Q: The target is a glutaredoxin from an unclassified Methanothrix: MQACHGSPGMADLIRIYTRPQCIDSEKIKAALQEQNWTFTELSWDDHFADISTDLRLAGKITEPSDLVSPVIRAGGVWITSCEARRLWLK

The starting nanobody, numbered sequentially along its chain: EVQLVESGGGQVETGGSLRLSCQASGSVSSIQLMAWFRQRPGKEREFVATILIADGYTTYGSSVKGRFTISRDNAKSTVYLQMNSLKPEDTAVYYCYALGPTYVSWGQGTQVTVSS

Backbone model:
Amino acid sequence: MQACHGSPGMADLIRIYTRPQCIDSEKIKAALQEQNWTFTELSWDDHFADISTDLRLAGKITEPSDLVSPVIRAGGVWITSCEARRLWLK
Amino acid sequence: EVQLVESGGGQVETGGSLRLSCQASGSVSSIQLMAWFRQRPGKEREFVATILIADGYTTYGSSVKGRFTISRDNAKSTVYLQMNSLKPEDTAVYYCYALGPTYVSWGQGTQVTVSS
Repeated sequence: MQACHGSPGMADLIRIYTRPQCIDSEKIKAALQEQNWTFTELSWDDHFADISTDLRLAGKITEPSDLVSPVIRAGGVWITSCEARRLWLK
Repeated sequence: EVQLVESGGGQVETGGSLRLSCQASGSVSSIQLMAWFRQRPGKEREFVATILIADGYTTYGSSVKGRFTISRDNAKSTVYLQMNSLKPEDTAVYYCYALGPTYVSWGQGTQVTVSS
């Protein structure tokens, strides 16, 4: 029997963690939609501890002040706001 | 979707160097990001390095920054991981990862063993 299906009910490739009133979160969401990426939006504030811990362990941030919304998780990879701008806001 | 094949793993002494390769095949023009991960025995898979395909921007895990370099061949669908100043704690299976608009792909992994 095949184990492991990841997404609960939705086959979204990526999760974007956003904050309210964040210009970059809105720009990146719009770019994802325009470029036909499917995504689930989650609250940055509800997941901040996990995001902060995982990004520090991954070495993508060194200080808490380096953490900038939004961030994206794609199949085990964290993508920072800087990387997301380069990927989708070219 | 793409298929990823890693190569270049092997055994090396502490302080030595190795270069890993990851060759992508299939719908390679859609790849947006490639990465290396590693899994030490008994531990979870951990991030090593990323490279954004369009502009070559790179990011590194804190434990490898300054020692490892991710790069790509502009003419080929291949990324590399140059590993210098290797330590016993770098012993792991190294996995290649690729992200495109409709897929995430992982390679089969290549073993790197760093002896004391």

A: All structures and outcomes here are computed, not measured, with each effect judged by comparing predicted interfaces.

Q: How does the nanobody respond to L33W+T59I+G100P?

A: Its Leu33 rests against the target's Ile79, Thr59 touches Lys60 and hydrogen-bonds to Glu83, and Gly100 grazes Trp37. The mutant ranks far worse, with no reliable placement on the target. Added bulk, a lost hydroxyl or a stiffened CDR3 could each be responsible.

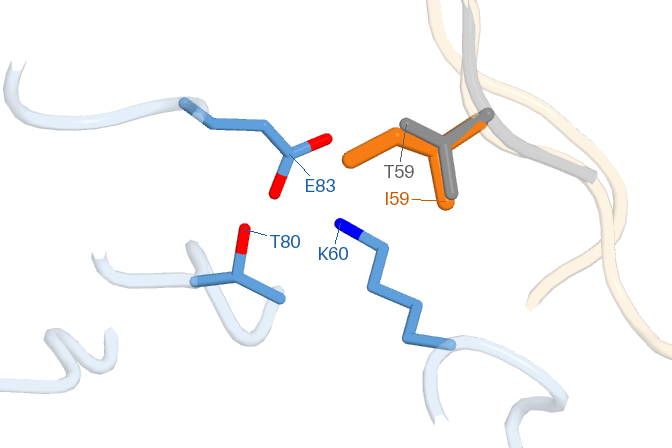
T59I overlaid on the starting pose near Lys60, Thr80 and Glu83, with the old side chain gray, the new one orange and target residues blue. Each close-up shows one of several predicted models, with close polar atoms joined by dashes; the text goes by what most predictions agree on, which may be fewer bonds.

Q: What about I53T+D55S+P101Q+T102S?

A: The binder's Asp55 forms a salt bridge with the target's Arg86, Pro101 lies against Trp37, Thr102 brushes Leu13, and Ile53 has no lasting partner. The modelled interface deteriorates. Gln101 keeps the Trp37 contact and hydrogen-bonds to the backbone of Gln35 and Asn36, but Ser55 loses the salt bridge, which may outweigh that gain.

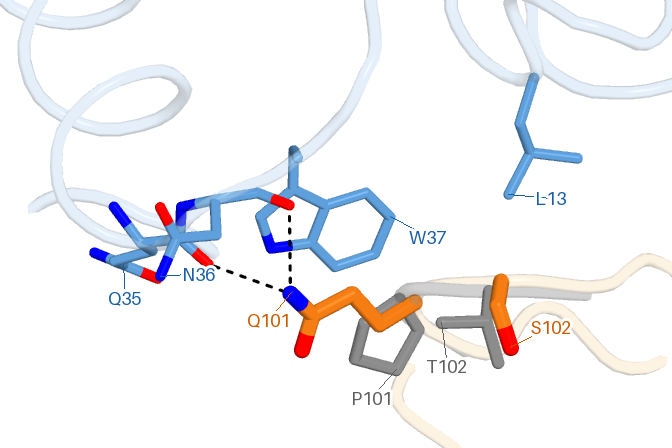
P101Q and T102S beside the target's Leu13, Gln35, Asn36 and Trp37.

Q: And Q32H+M34V+D55T?

A: Besides Asp55 with its salt bridge, this replaces the binder's Gln32, which leans on the target's Trp37, and Met34, which makes no consistent contact. Predicted binding is much weaker, and the pose is uncertain. Position 34 usually points into a nanobody's core, so valine might disturb the support for CDR1, but no edit is isolated.

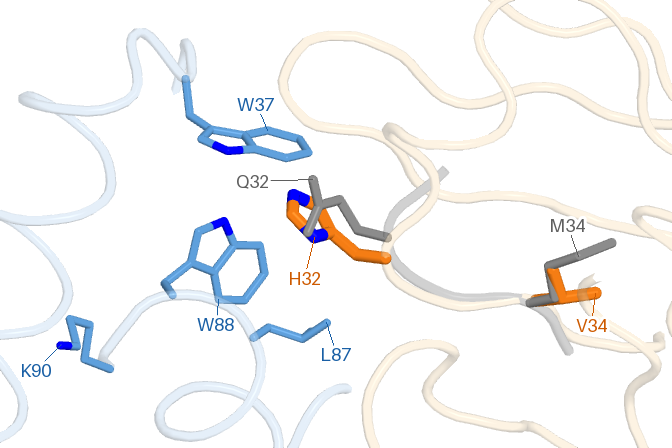
Q32H and M34V with the target's Trp37, Leu87, Trp88 and Lys90.

Q: What does L52K do alone?

A: Leu52, in CDR2, sits against Glu83, Arg86 and Leu87 on a target helix. The mutant ranks far worse and finds no dependable pose. Although Glu83 offers an opposite charge, the site probably needs leucine's nonpolar surface more.

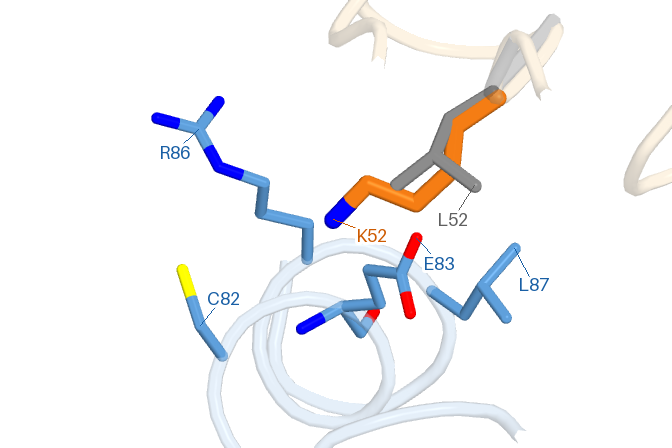
L52K overlaid on the starting pose near the target's Cys82, Glu83, Arg86 and Leu87.

Q: How does Y97H+G100Y+P101M fare?

A: In CDR3, Tyr97 hydrogen-bonds to the backbone of the target's Ala74 and touches Val77, while Gly100 lightly and Pro101 more fully contact Trp37. This ranks worse. His97 bonds to the Gly75 backbone instead, Tyr100 finds no regular partner, and Met101 only skims Gln35 and Trp37. The binder's Thr102 reaches Trp37, but its Leu33 leaves Ile79, so thinner packing overall may be the cost.

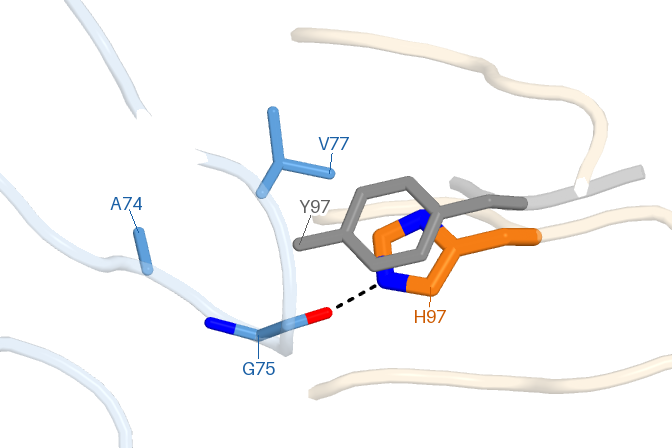
Y97H beside the target's Ala74, Gly75 and Val77.

Q: What happens with Q32H+L33M+D55T+Y57R?

A: The binder's Gln32 touches the target's Trp37, Leu33 touches Ile79, Asp55 pairs with Arg86, and Tyr57 lies against Glu83 and Arg86. The modelled interface improves, and this mutant becomes the incumbent.

The pose shifts. His32 stays on Trp37, Met33 meets Trp37 and Trp88, and Thr55 just reaches Gln35. Arg57 rests on Leu87 and hydrogen-bonds to the backbone of Arg86 and Leu89. The binder's Leu52 trades Arg86 for both tryptophans and its Thr50 gains Leu87, while contacts with the target's Ala58 and Lys60 disappear. Covering those aromatic rings plausibly repays the lost salt bridge, though the credit belongs to the edits together.

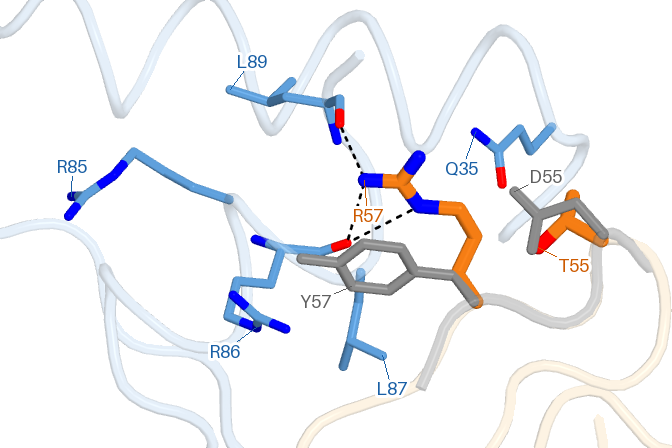
Y57R and D55T near the target's Gln35, Arg86, Leu87 and Leu89, with the earlier binder overlaid on the mutant's pose.

Q: What does L52M do to this incumbent?

A: Leu52 now nestles among the target's Trp37, Leu87 and Trp88. Predicted binding is weaker. Methionine keeps those partners and the binder's Thr59 picks up Arg86, but Met33 loses both tryptophans and Leu99 loses Ile14. Leucine's branched shape seems to let its neighbours fit better.

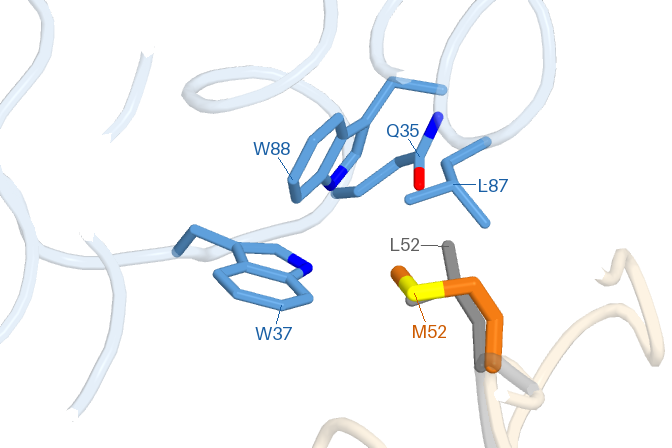
L52M among the target's Gln35, Trp37, Leu87 and Trp88.

Q: And L52K in this setting?

A: It replaces the same leucine against the target's two tryptophans and Leu87. The mutant ranks far worse, with no trustworthy pose. Burying a charge in this oily patch is likely too costly.

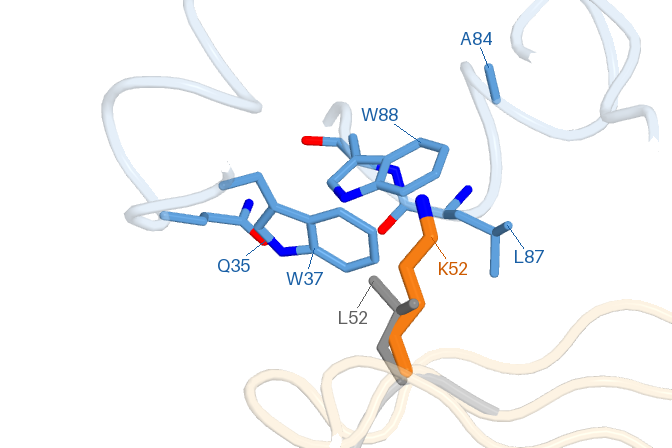
L52K overlaid on the incumbent's pose near the target's Trp37, Leu87 and Trp88.

Q: What comes of R57Q?

A: The binder's Arg57 bonds to the backbone of the target's Arg86 and Leu89 and lies along Leu87. The modelled interface deteriorates sharply. Gln57 merely grazes Arg86, the pose moves, and the binder's Tyr97 loses a hydrogen bond to the Gly75 backbone. Arginine's length and multiple hydrogen-bond donors appear to anchor the nanobody at the end of this helix.

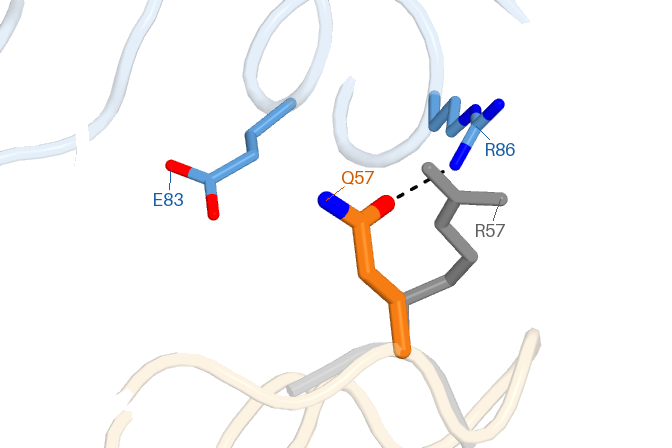
R57Q near the target's Glu83 and Arg86, with the incumbent overlaid on the mutant's pose.

Q: How about R57K+T59P+Y97R+L99Y?

A: Along with that arginine, this changes the binder's Thr59, against the target's Glu83 and Leu87; Tyr97, on Val77 and bonded to the Ala74 and Gly75 backbone; and Leu99, among Leu13, Ile14, Trp37 and Ala74. Predicted binding is far weaker, and no pose is convincing. Proline may distort the strand after CDR2, or tyrosine may crowd leucine's site.

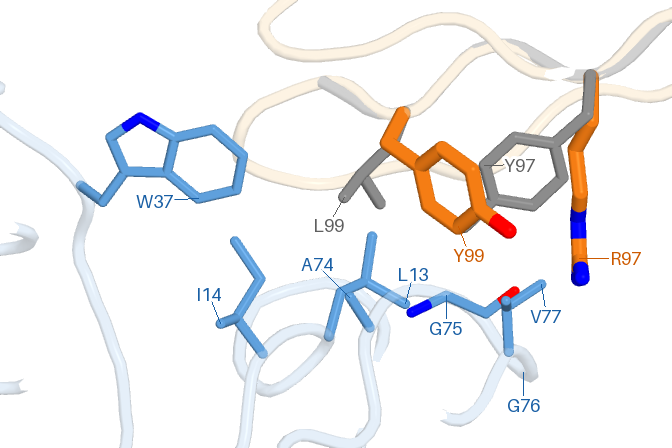
L99Y and Y97R overlaid on the incumbent's pose near the target's Ile14, Trp37, Ala74 and Val77.

Q: What of H32D+R57K+T59Q+P101D?

A: The binder's His32 touches the target's Trp37, Arg57 holds the helix end, Thr59 meets Glu83 and Leu87, and Pro101 brushes Leu13. The mutant ranks much worse and cannot be placed with confidence. Aspartates may suit these nonpolar surroundings poorly, and lysine keeps arginine's charge without its hydrogen-bonding geometry.

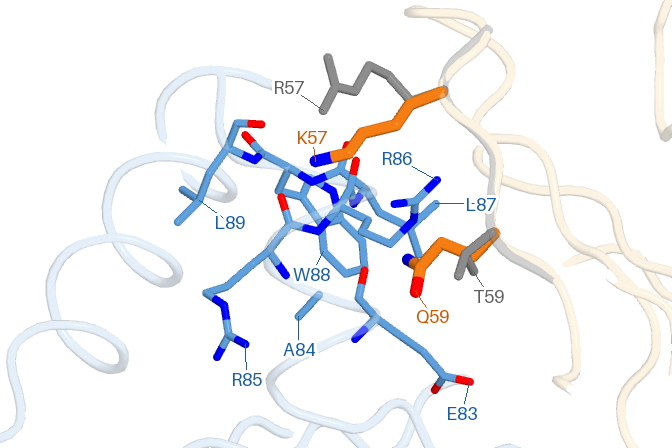
T59Q and R57K overlaid on the incumbent's pose near the target's Glu83, Arg86, Leu87 and Leu89.

Q: And R57L+P101Q+T102K+Y103L?

A: The binder's Arg57 makes its backbone bonds, while Pro101, Thr102 and Tyr103 only skim the target's Leu13, with Thr102 also near Met10 and Ala11. The modelled interface deteriorates greatly, leaving no settled pose. Leucine's side chain cannot hydrogen-bond, so losing Arg57 is a likely cause, though the CDR3 edits may contribute.

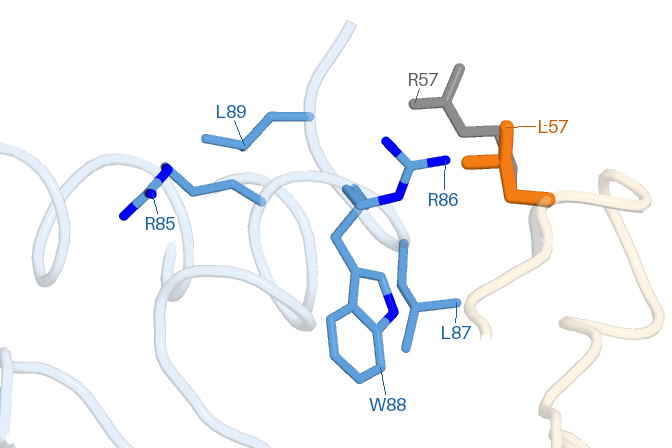
R57L overlaid on the incumbent's pose near the target's Arg86, Leu87 and Leu89.

Q: What does P101N do by itself?

A: Pro101 makes only glancing contact with the target's Leu13. The mutant ranks better and takes over as the incumbent. Asn101 fits against Trp37 and Thr38, hydrogen-bonding to the backbone of Asn36 and Thr38 and to the Thr38 side chain. Its short amide can both donate and accept, which probably suits the exposed polar groups of this target loop.

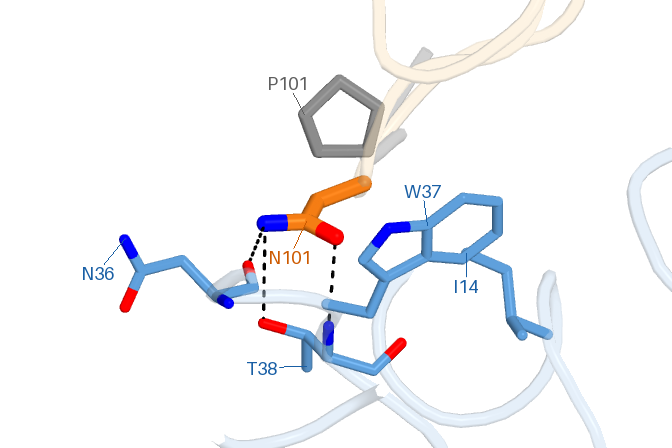
P101N beside the target's Ile14, Asn36, Trp37 and Thr38.

Q: How does L52R+T59Y+L99F+T102D compare?

A: The binder's Leu52 sits on the target's tryptophans and Leu87, Thr59 on Glu83 and Leu87, Leu99 on Leu13, Ile14, Trp37 and Ala74, and Thr102 on Met10. Predicted binding is much weaker, without a credible pose. A charge at 52 recalls the lysine mutants, and the larger rings may add crowding.

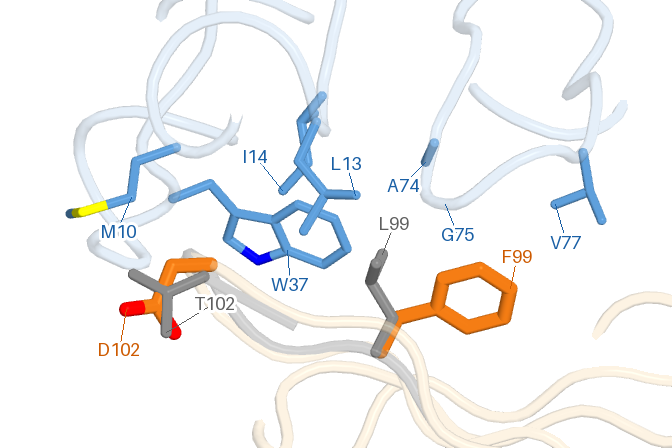
L99F and T102D overlaid on the incumbent's pose near the target's Met10, Leu13, Ile14 and Trp37.

Q: And T50S+L52E+T59R+L99W?

A: The binder's Thr50, Leu52 and Thr59 all meet the target's Leu87, and Leu99 occupies its nonpolar site beside Trp37. This ranks far worse, with the placement unresolved. Glutamate again puts a charge at 52, and tryptophan may be too large at 99, but their effects cannot be separated.

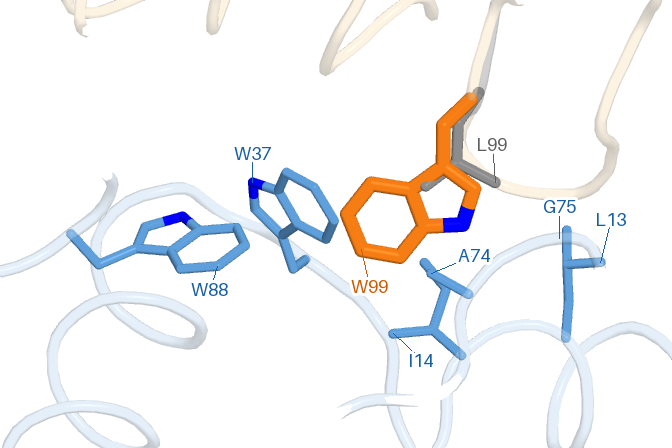
L99W overlaid on the incumbent's pose near the target's Leu13, Ile14, Trp37 and Ala74.

Q: What happens with L99A alone?

A: Leu99 spans the target's Leu13, Ile14, Trp37 and Ala74. The modelled interface deteriorates severely, and no firm pose emerges. A methyl group presumably leaves too much of this hydrophobic site empty.

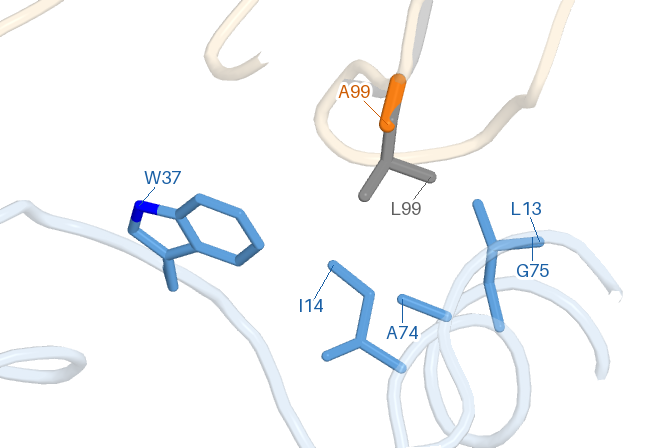
L99A overlaid on the incumbent's pose near the target's Leu13, Ile14, Trp37 and Ala74.

Q: What about R57E+L99D+N101H+T102R?

A: The binder's Arg57 and Asn101 hydrogen-bond to the target's backbone, Leu99 fills its site, and Thr102 touches Met10. The mutant ranks far worse and has no reliable pose. Glutamate cannot donate bonds to backbone carbonyls, and aspartate brings a charge among nonpolar residues, so either might suffice.

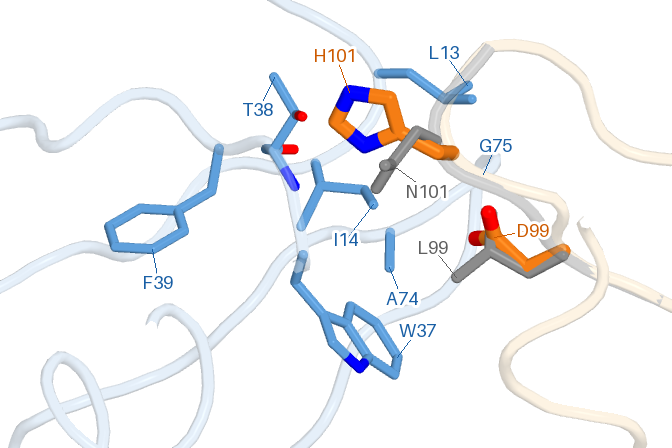
N101H and L99D overlaid on the incumbent's pose near the target's Ile14, Trp37, Thr38 and Ala74.

Q: How does T59I+Y97L+G100A turn out?

A: The binder's Thr59 contacts the target's Glu83 and Leu87, Tyr97 bonds to the Ala74 backbone and rests on Val77, and Gly100 grazes Leu13 and Ile14. Predicted binding is stronger, making this the incumbent.

Ile59 and Ala100 keep the same partners, while Leu97 only brushes Gly75. The binder's Met33 gains Ala74 and Val77, and Phe47 gains Val77, although Thr50 leaves Leu87 and Leu99 leaves Leu13 and Trp37. Removing tyrosine may let the nonpolar surfaces settle together, and isoleucine may suit Leu87, but neither is tested alone. T59I also belongs to an earlier mutant that ranks far worse, so a combination's outcome need not describe each edit.

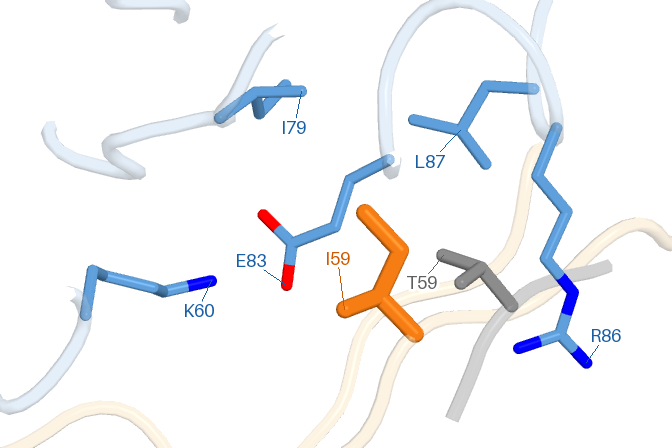
T59I with the target's Lys60, Ile79, Glu83, Arg86 and Leu87.

Q: And T58L+I59D+L99Q+Y103H?

A: The binder's Ile59 lies against the target's Glu83 and Leu87, and Leu99 against Ile14, Ala74 and Gly75. Thr58 skims Leu87, and Tyr103 skims Leu13. The mutant ranks much worse, with no dependable placement. Asp59 could repel Glu83, and Gln99 makes a hydrophobic contact polar.

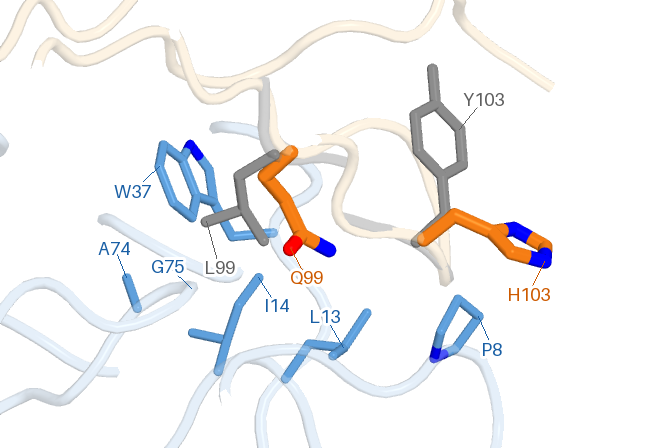
L99Q and Y103H overlaid on the incumbent's pose near the target's Leu13, Ile14, Ala74 and Gly75.

Q: Which design ranks best overall?

A: The one carrying Q32H+L33M+D55T+Y57R+T59I+Y97L+G100A+P101N. It ranks far better than the start, and its interface is predicted with confidence.

Its sequence is: EVQLVESGGGQVETGGSLRLSCQASGSVSSIHMMAWFRQRPGKEREFVATILIATGRTIYGSSVKGRFTISRDNAKSTVYLQMNSLKPEDTAVYYCLALANTYVSWGQGTQVTVSS

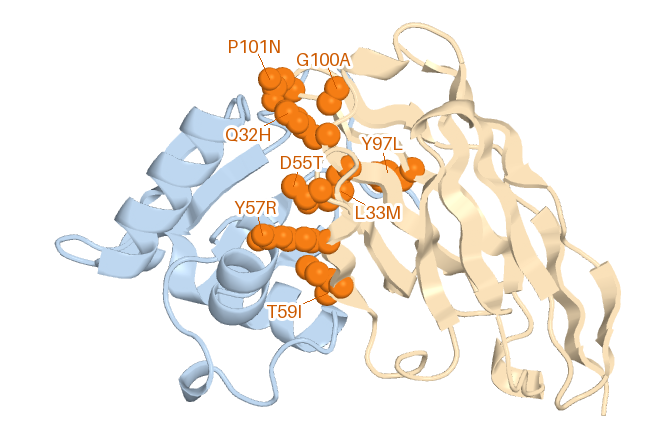
The whole final complex, with the target pale blue, the binder pale orange and side chains that differ from the start as orange spheres.

Q: What does this target want from a binder?

A: The predictions favor nonpolar cover for the target's Trp37, Leu87 and Trp88 and the neighbouring Ile14, Ala74 and Val77. The binder's Leu52 and Leu99 are central, and both appear to need a sizeable hydrophobic side chain, with leucine the best of those tried. Met33, Ile59 and the framework's Phe37 and Phe47 extend that surface, though their individual value is untested.

Around it, the predictions favor hydrogen bonds to exposed target backbone: a long arginine at 57 for Arg86 and Leu89, and a compact asparagine at 101 for Asn36 and Thr38. The binder's His32 also bonds to the Asn36 backbone while resting on Trp37. The starting salt bridge to Arg86 is dispensable in this pose.

The clearest things to avoid in these models are lysine or even methionine at 52, alanine at 99 and glutamine at 57. Other charges at 52, aromatic or polar residues at 99 and other replacements for Arg57 also fare poorly, but only in combinations, so those warnings are less certain.